Interviewer: The surface this nanobody covers is a helical face of a YlbF family regulator from Coprobacillaceae, where aromatic and small side chains lie among charged ones.

The target sequence is: MNEKIDNLVCAIKEDQRYINFIEASKLLEREDVHQLLIQYQTVLSKLNELKQFDQYIDNSKIRKELKDIKMQMASDDIIQNYYQCYHELNDLLAHVTHIVFNGISDSLDMTGINL

The starting binder is: EVQLQASGGGLVQAGGSLRLSCAASGRISKKSSMAWFRQAPGKEREFVTAIHLSIGETSYTDSVKGRFTISRDNAKNTVYLEMNSLKPEDTAVYYCATGLVLFFGEPPEEDDFEYWGQGTQVTVSS

In silico complex, binder last:
């Protein structure tokens, strides 16, 4: 069992979708992209704090700042490529899970038993 | 500049189905997403579903998962919303929207969308 699981993990890591995701993750470390992601997290955290403590405080300035950062992230080619690679890898993993589940469920589903 | 035309609404019995269309005119970036929002009488507009136009990643609000399906036809610049097992609670004006939006595991915010359609009425009778 462990050897067969290791073979599956190796096969996933040899898939181009995995390789693409790893390379896309490394590109997020470029200074300008990394700083944009930090800015996003910082502004989002500030907004969430304000929402927790006072619904009557005007947060329109922080909400505009967050919107501007989100638009910068969504227009960035490195971030868009990361998003695509993440989605494609998730599709691969979901497909693997679906095959395993259907294989086990078919064996456990008694509808095909001939008596 | 982008103009959106939502269509396909109507009156349907509970348990029924409808298909909404949102056709876009003008240039839409492949980095863009399109979404459906809905507003019931006396309530705030709420997120329903979205799709990234090039990648095909989707997001659904919990109340419609398994009943609604968003899809795209990029050749026609159109997204569709297949609504099945409709409930009276689904009664609303359905708006389509588009903008530069990524979903990183969370539903997008209304303010993230730049262009909006006029909406189409969906009424589900009990």

How do they meet?

Designer: The binder's CDR2 and CDR3 loops gather around target Tyr83, while CDR1 and CDR3 form salt bridges to target Asp77 and Lys70, respectively. Numbering runs sequentially along each chain. Every structure and binding outcome here is computed, not measured. Each candidate is built on the template, the best design so far, and changes are always in the binder.

Interviewer: In CDR3, Leu102 rests against target Ala74 and Tyr83, and Asp111 has a backbone hydrogen bond with Lys67. How do Leu102→Met and Asp111→Ser affect recognition?

Designer: Predicted recognition suffers. Both positions keep their contacts and methionine also reaches target Gln80, but binder His52 and Glu57 no longer lie against Tyr83, which may outweigh the gains.

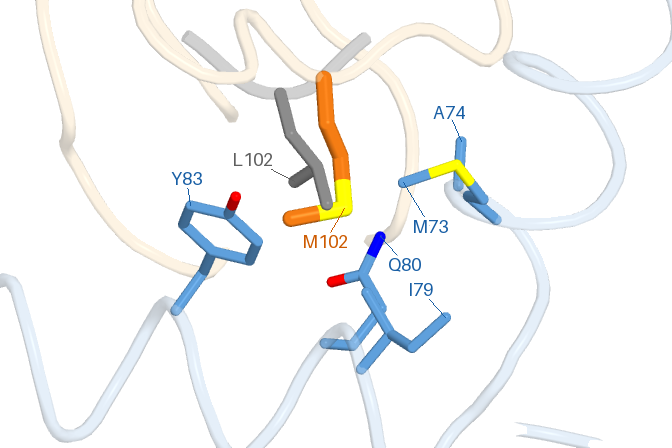
Leu102→Met near Ala74, Gln80 and Tyr83, with the old side chain gray, the new one orange and target residues blue. Dashes in these pictures mark polar contacts in a single prediction; the text goes by what most predictions agree on, which may be fewer bonds.

Interviewer: CDR2's Ile55 and Glu57 both touch target Tyr83 and His87, and CDR3's Leu100 touches Ser75. Do Ile55→Met, Glu57→Tyr, Leu100→Ile and Leu102→Ile tighten binding?

Designer: No, predicted binding is far weaker. No reliable arrangement of the complex emerges, so contacts cannot explain why.

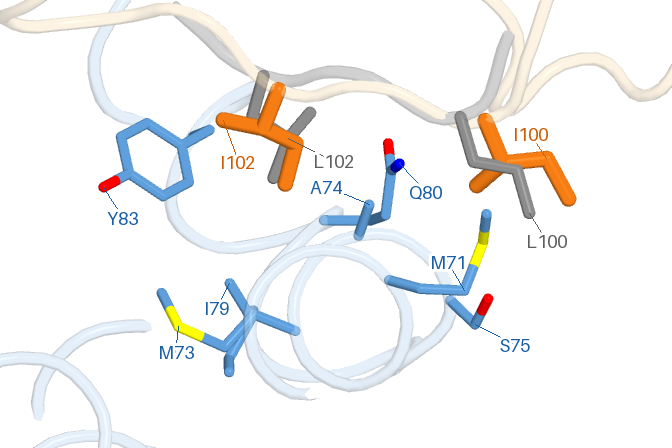
Leu102→Ile and Leu100→Ile near target Ala74, Ser75 and Tyr83.

Interviewer: What do Leu102→Val and Asp111→Trp do to the strength of the complex?

Designer: They are predicted to weaken it. Valine keeps leucine's partners, and tryptophan lies against target Leu66 and Lys67. Binder Lys31 loses its backbone bond to Gln80 and His52 leaves Tyr83, suggesting that CDR3 changes can unsettle other loops.

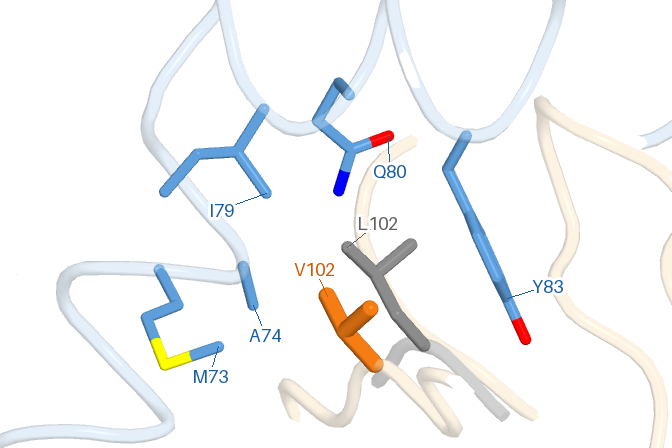
Leu102→Val near target Ala74 and Tyr83.

Interviewer: His52 in CDR2 hydrogen-bonds to target Gln80 and touches Tyr83. How does recognition respond to His52→Phe with Asp111→Gln?

Designer: It suffers greatly in the prediction, leaving the binder's placement uncertain. Phenylalanine cannot make histidine's side-chain hydrogen bond, which might contribute.

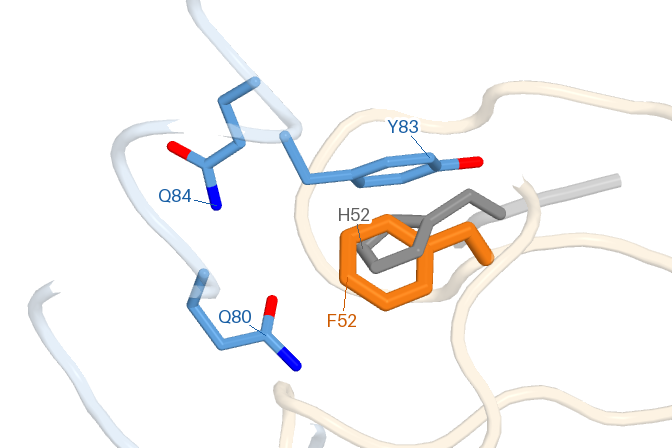
His52→Phe near target Gln80, Tyr83 and Gln84.

Interviewer: CDR1's Lys31 bonds with target Ser75, Asp77 and Gln80, and CDR3's Phe103 has a backbone hydrogen bond with Tyr83. Is binding tighter with Lys31→Leu, Ile55→Val, Phe103→Tyr and Asp111→Asn?

Designer: No, it is expected to be much weaker, with no dependable pose. Leucine cannot form the salt bridge to Asp77, a plausible cost, though the changes are not separated.

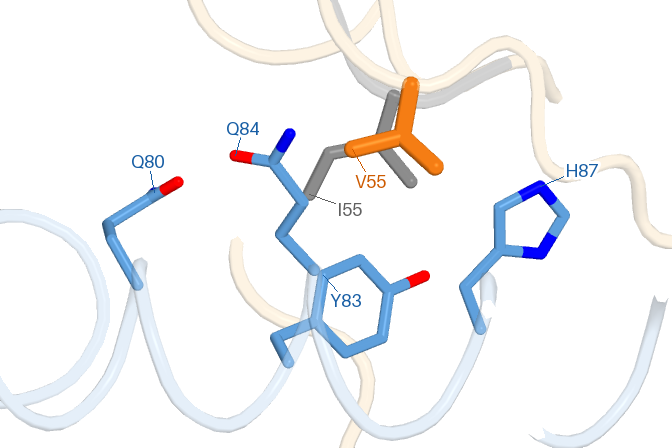
Ile55→Val, laid onto the earlier design's pose, near target Tyr83, Gln84 and His87.

Interviewer: Ile55 sits against target Tyr83, Gln84 and His87. What does Ile55→Val with Phe103→Ile do to the complex?

Designer: It strengthens the modelled complex, and this candidate becomes the template. Both positions keep their contacts. Binder Ser54 gains a hydrogen bond to target Gln84, and binder Phe104 reaches Tyr40 and Met73, although some contacts go, including the hydrogen bonds from Lys31 to Ser75 and His52 to Gln80. Smaller hydrophobic side chains may let the loops settle more comfortably.

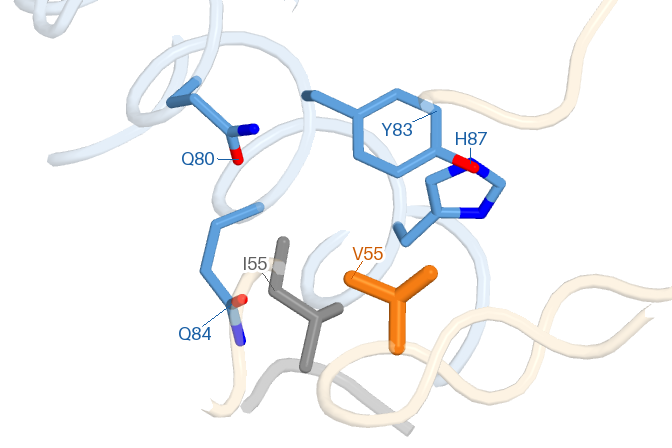
Ile55→Val near target Tyr83, Gln84 and His87.

Interviewer: With Ser54 now bonded to target Gln84, and Leu102 still on Ala74 and Tyr83, what is the effect of Ser54→Ile and Leu102→Phe on recognition?

Designer: Predicted recognition falls sharply, and the binder finds no convincing position. Both changes add bulk, so crowding is one possibility.

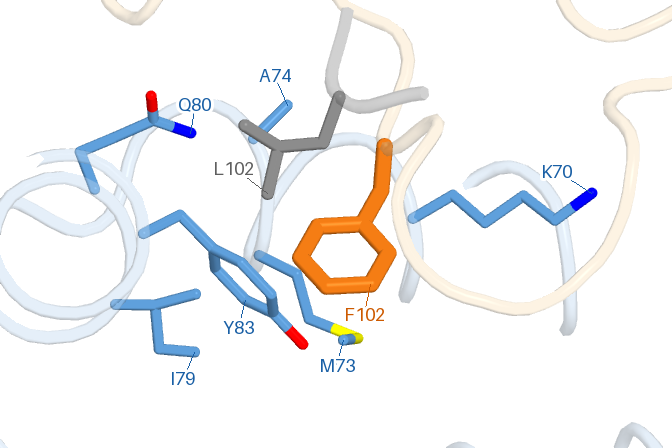
Leu102→Phe near target Met73, Ala74 and Tyr83.

Interviewer: His52 touches target Tyr83, Leu100 covers Ala74 and Ser75, and CDR3's Asp112 forms the salt bridge to Lys70. Do His52→Ile, Leu100→Lys, Leu102→Pro and Asp112→Glu give tighter binding?

Designer: No, computed binding is far weaker, without a trustworthy structure to inspect. Proline could distort the loop, and lysine puts charge where a nonpolar side chain sat.

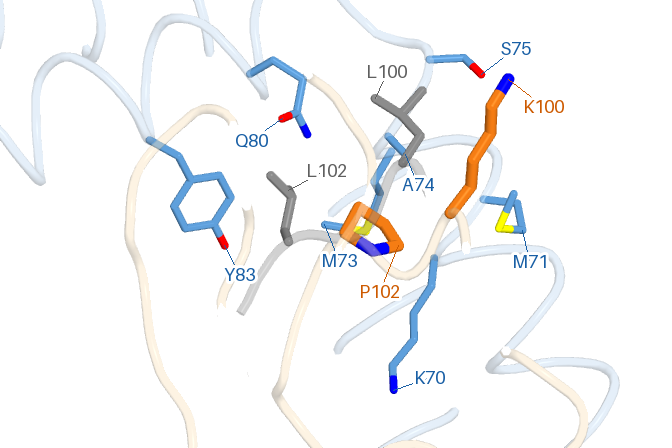
Leu102→Pro and Leu100→Lys near target Ala74, Ser75 and Tyr83.

Interviewer: What happens to the complex with Ser54→Ala, at the bond to target Gln84, and Leu100→Phe, over Ala74 and Ser75?

Designer: It is predicted to weaken greatly. Alanine only grazes Gln84. Phenylalanine keeps leucine's partners, but binder Phe104 loses target Tyr40 and Met73. Either the missing hydrogen bond or a displaced CDR3 could be responsible.

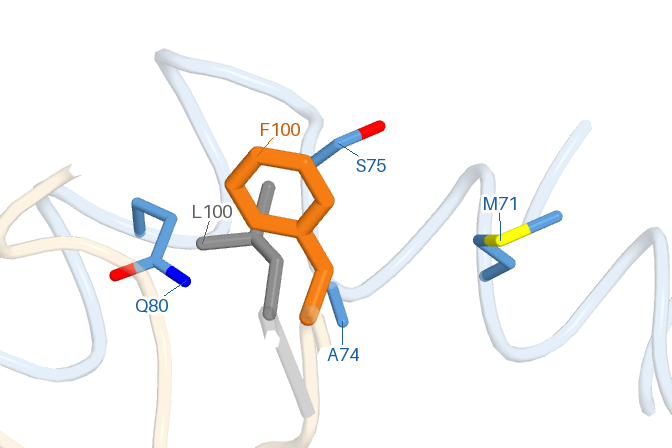
Leu100→Phe near target Ala74 and Ser75.

Interviewer: CDR3's Glu106 just brushes target Leu44, Asn48 and Lys51, while Asp111 now leans on Lys67. How does recognition fare with Leu102→Pro, Glu106→Asp, Asp111→Asn and Asp112→Ser?

Designer: Much worse, by prediction, and the pose is unresolved. Proline appears again, and serine removes the charge that pairs with target Lys70, so either may matter.

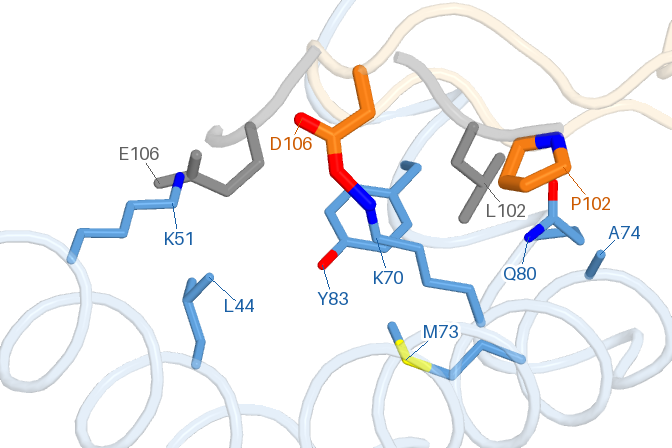
Leu102→Pro and Glu106→Asp with target Leu44, Lys51, Ala74 and Tyr83.

Interviewer: Binder Lys31, Glu109 and Asp112 form salt bridges with target Asp77, Arg63 and Lys70, respectively. Does a candidate with Lys31→His, Glu109→Gln, Asp111→Leu and Asp112→His bind more tightly?

Designer: No, it is predicted to bind far more weakly, in no clear orientation. Giving up those charge pairs together is a likely reason.

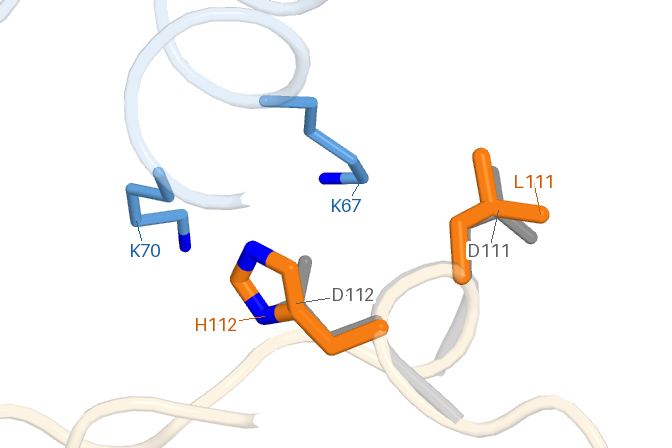
Asp111→Leu and Asp112→His, laid onto the earlier design's pose, near target Lys67 and Lys70.

Interviewer: What do Leu102→Arg, at the contact with target Ala74 and Tyr83, and Asp112→Leu, at the bridge to Lys70, do to the complex?

Designer: They weaken it severely in the model, and no credible pose remains. One puts charge into a largely nonpolar contact and the other takes charge from a salt bridge, so both look poorly matched.

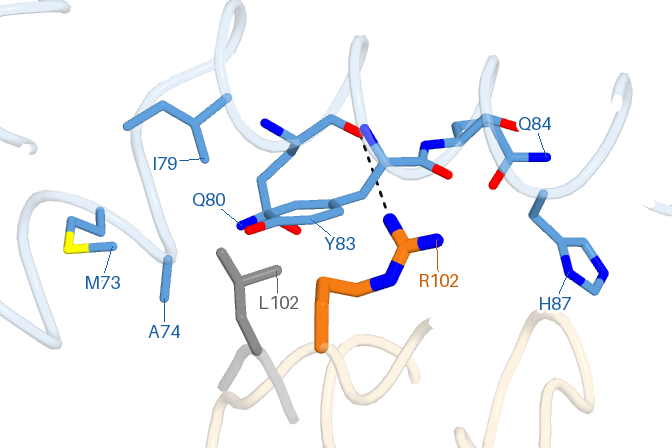
Leu102→Arg near target Ala74, Ile79 and Tyr83.

Interviewer: Phe104 in CDR3 lies against target Tyr40 and Met73. Could you explain how Phe104→Leu, with Leu102→Ile, Glu106→Tyr and Asp112→Trp, affects recognition?

Designer: Predicted recognition suffers. Leu104 shifts to target Tyr83 and Tyr86, and both it and Ile102 gain backbone bonds with Lys70. Tyr106 meets target Leu44, and Trp112 covers Leu66, Lys67 and Lys70. These gains may not repay the lost salt bridge and the lost bond from Ser54 to Gln84.

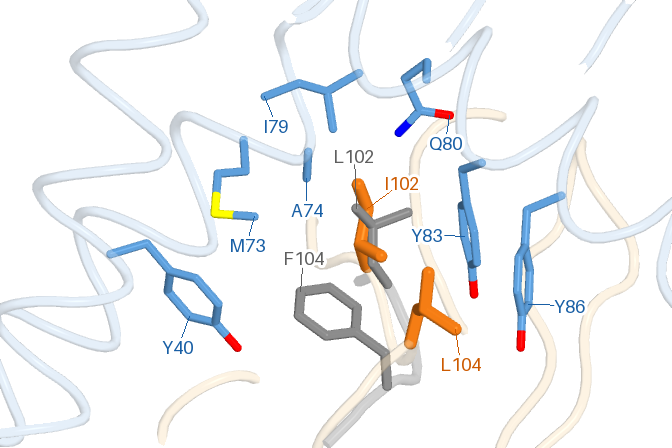
Leu102→Ile and Phe104→Leu near target Tyr40, Met73, Tyr83 and Tyr86.

Interviewer: Ser54 still bonds to target Gln84, and Asp111 touches Lys67. Is binding tighter with Ser54→Gly and Asp111→Met?

Designer: Yes, predicted binding is tighter, and both changes enter the template. Glycine makes no lasting contact, methionine lies along target Arg63 and Lys67, and binder Lys31 regains its bond to the Ser75 backbone. The Gln84 bond is thus dispensable here. Glycine's flexibility may help, as may methionine's fit against the hydrocarbon stems of those basic residues.

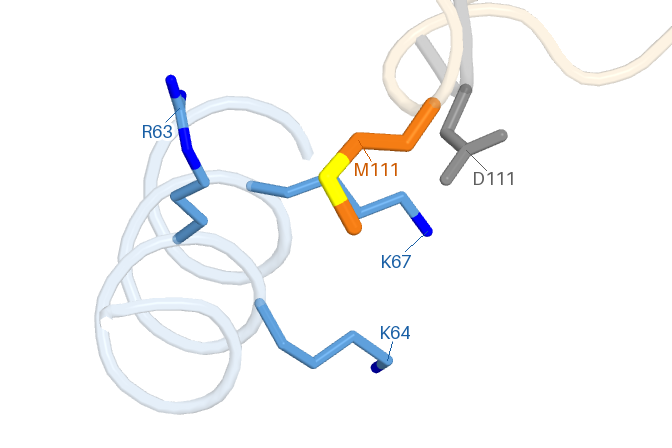
Asp111→Met near target Arg63, Lys64 and Lys67.

Interviewer: Glu57 touches target His87, Val101 skims Ala74, and Phe104 remains on Tyr40 and Met73. What do Glu57→Val, Val101→Ile, Phe104→Leu and the reversal Met111→Asp do to the complex?

Designer: They are predicted to strengthen it, and all are carried forward. Val57 meets target Tyr83 as well as His87, Ile101 reaches Lys70, Leu104 keeps Tyr40, and Asp111 keeps Lys67. Binder His52 regains its bond to Gln80, while Leu100 and Glu106 settle against target Ser75 and Leu44, respectively. Better nonpolar packing is a reasonable explanation, though no single change can claim it.

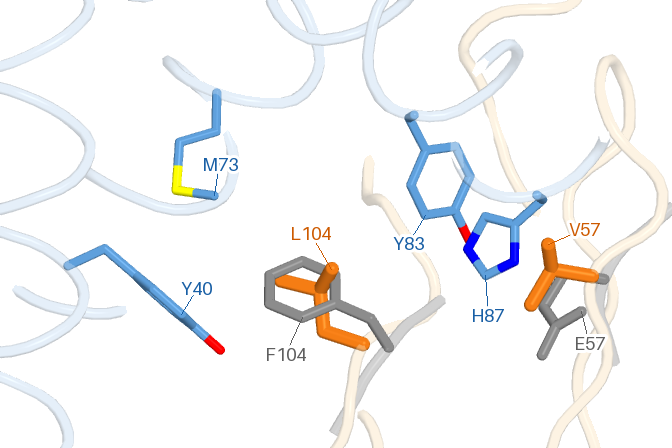
Phe104→Leu and Glu57→Val with target Tyr40, Met73, Tyr83 and His87.

Interviewer: In this template, Leu100 covers target Ala74 and Ser75, and Asp112 pairs with Lys70. How do Leu100→His and Asp112→Trp affect recognition?

Designer: Modelled recognition suffers badly. Histidine hydrogen-bonds to Ser75, and tryptophan spreads over target Leu66, Lys67 and Lys70. However, the salt bridge disappears, as do Lys31's backbone bond to Gln80 and His52's contact with Tyr83. Again, added packing seems a poor substitute.

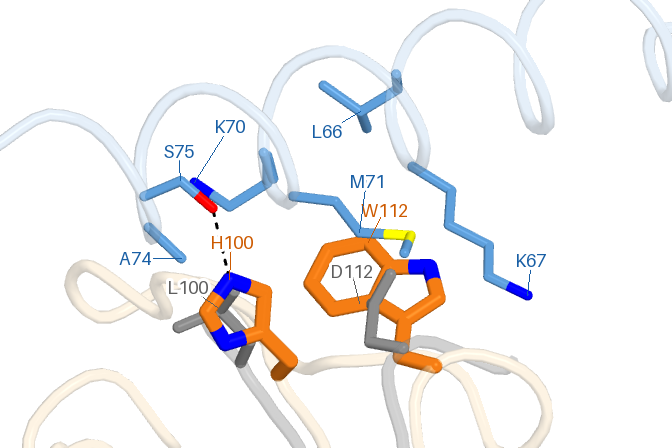
Leu100→His and Asp112→Trp near target Leu66, Lys67, Lys70 and Ser75.

Interviewer: Ile101 rests on target Lys70, and Glu106 on Leu44. Do Ile101→Tyr, Leu102→Ile, Glu106→Leu and Asp111→Asn tighten binding?

Designer: No, expected binding is far weaker. Tyrosine scarcely reaches target Lys70 and Ala74, and binder Leu100 loses Ser75. The other changed positions keep their partners, with Ile102 adding Gln80, so the contacts do not fully explain so large a drop.

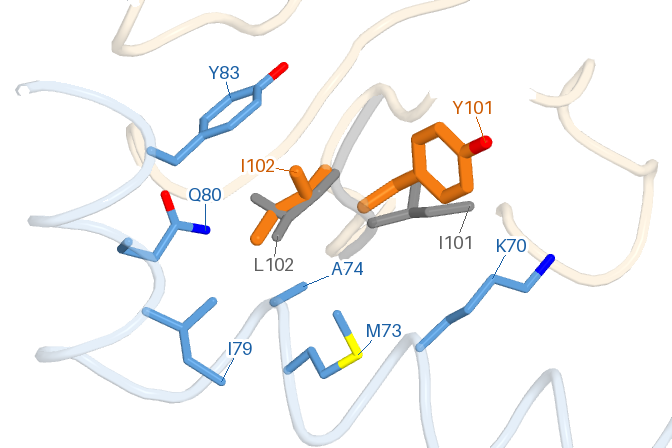
Leu102→Ile and Ile101→Tyr near target Lys70, Ala74 and Tyr83.

Interviewer: Lys31 engages target Ser75, Asp77 and Gln80, and Asp112 holds Lys70. What do Lys31→Gly and Asp112→Pro do to the strength of the complex?

Designer: They greatly reduce its predicted strength, and the binder cannot be placed reliably. Neither salt bridge can form, which probably matters, and both changes may also disturb loop shape.

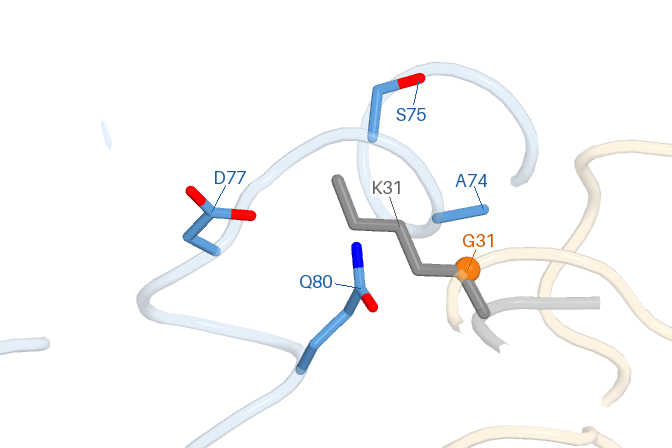
Lys31→Gly near target Ser75, Asp77 and Gln80.

Interviewer: Which design comes out best overall?

Designer: The template carrying Ser54→Gly, Ile55→Val, Glu57→Val, Val101→Ile, Phe103→Ile and Phe104→Leu. It is predicted to bind far better than the start, with a confidently modelled interface.

Its sequence is: EVQLQASGGGLVQAGGSLRLSCAASGRISKKSSMAWFRQAPGKEREFVTAIHLGVGVTSYTDSVKGRFTISRDNAKNTVYLEMNSLKPEDTAVYYCATGLILILGEPPEEDDFEYWGQGTQVTVSS

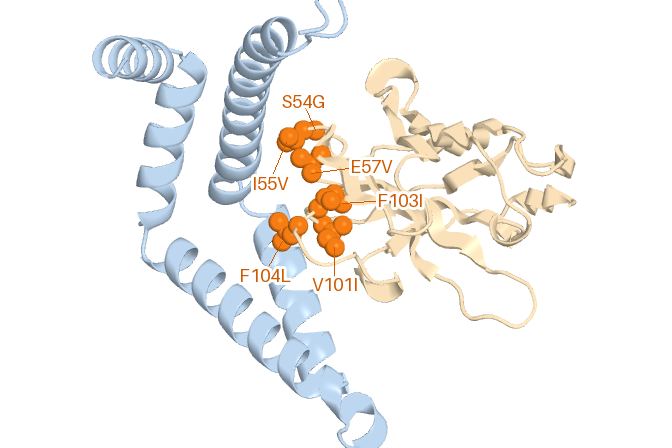
The final complex, with the target pale blue, the binder pale orange and side chains that differ from the start as orange spheres.

Interviewer: So what does this target want from a binder?

Designer: The predictions favor modestly sized hydrophobic side chains: binder Val55 and Val57 against target Tyr83 and His87, Leu100 and Leu102 around Ala74, Ile101 on Lys70, and Leu104 on Tyr40. Binder Ile103 contributes a backbone bond to Tyr83, His52 offers a polar ring to Gln80 and Tyr83, and position 54 can do without a side chain.

Around that center, they favor complementary charges, with binder Lys31 facing target Asp77, Glu109 facing Arg63, and Asp112 facing Lys70. Position 111 appears in improved candidates as either methionine or aspartate.

They disfavor giving up those salt bridges, or putting rings, charge or proline at binder positions 100 and 102. Every candidate replacing Lys31, His52, Leu100, Leu102 or Asp112 fares worse, though always alongside other changes, so the importance of each remains an inference.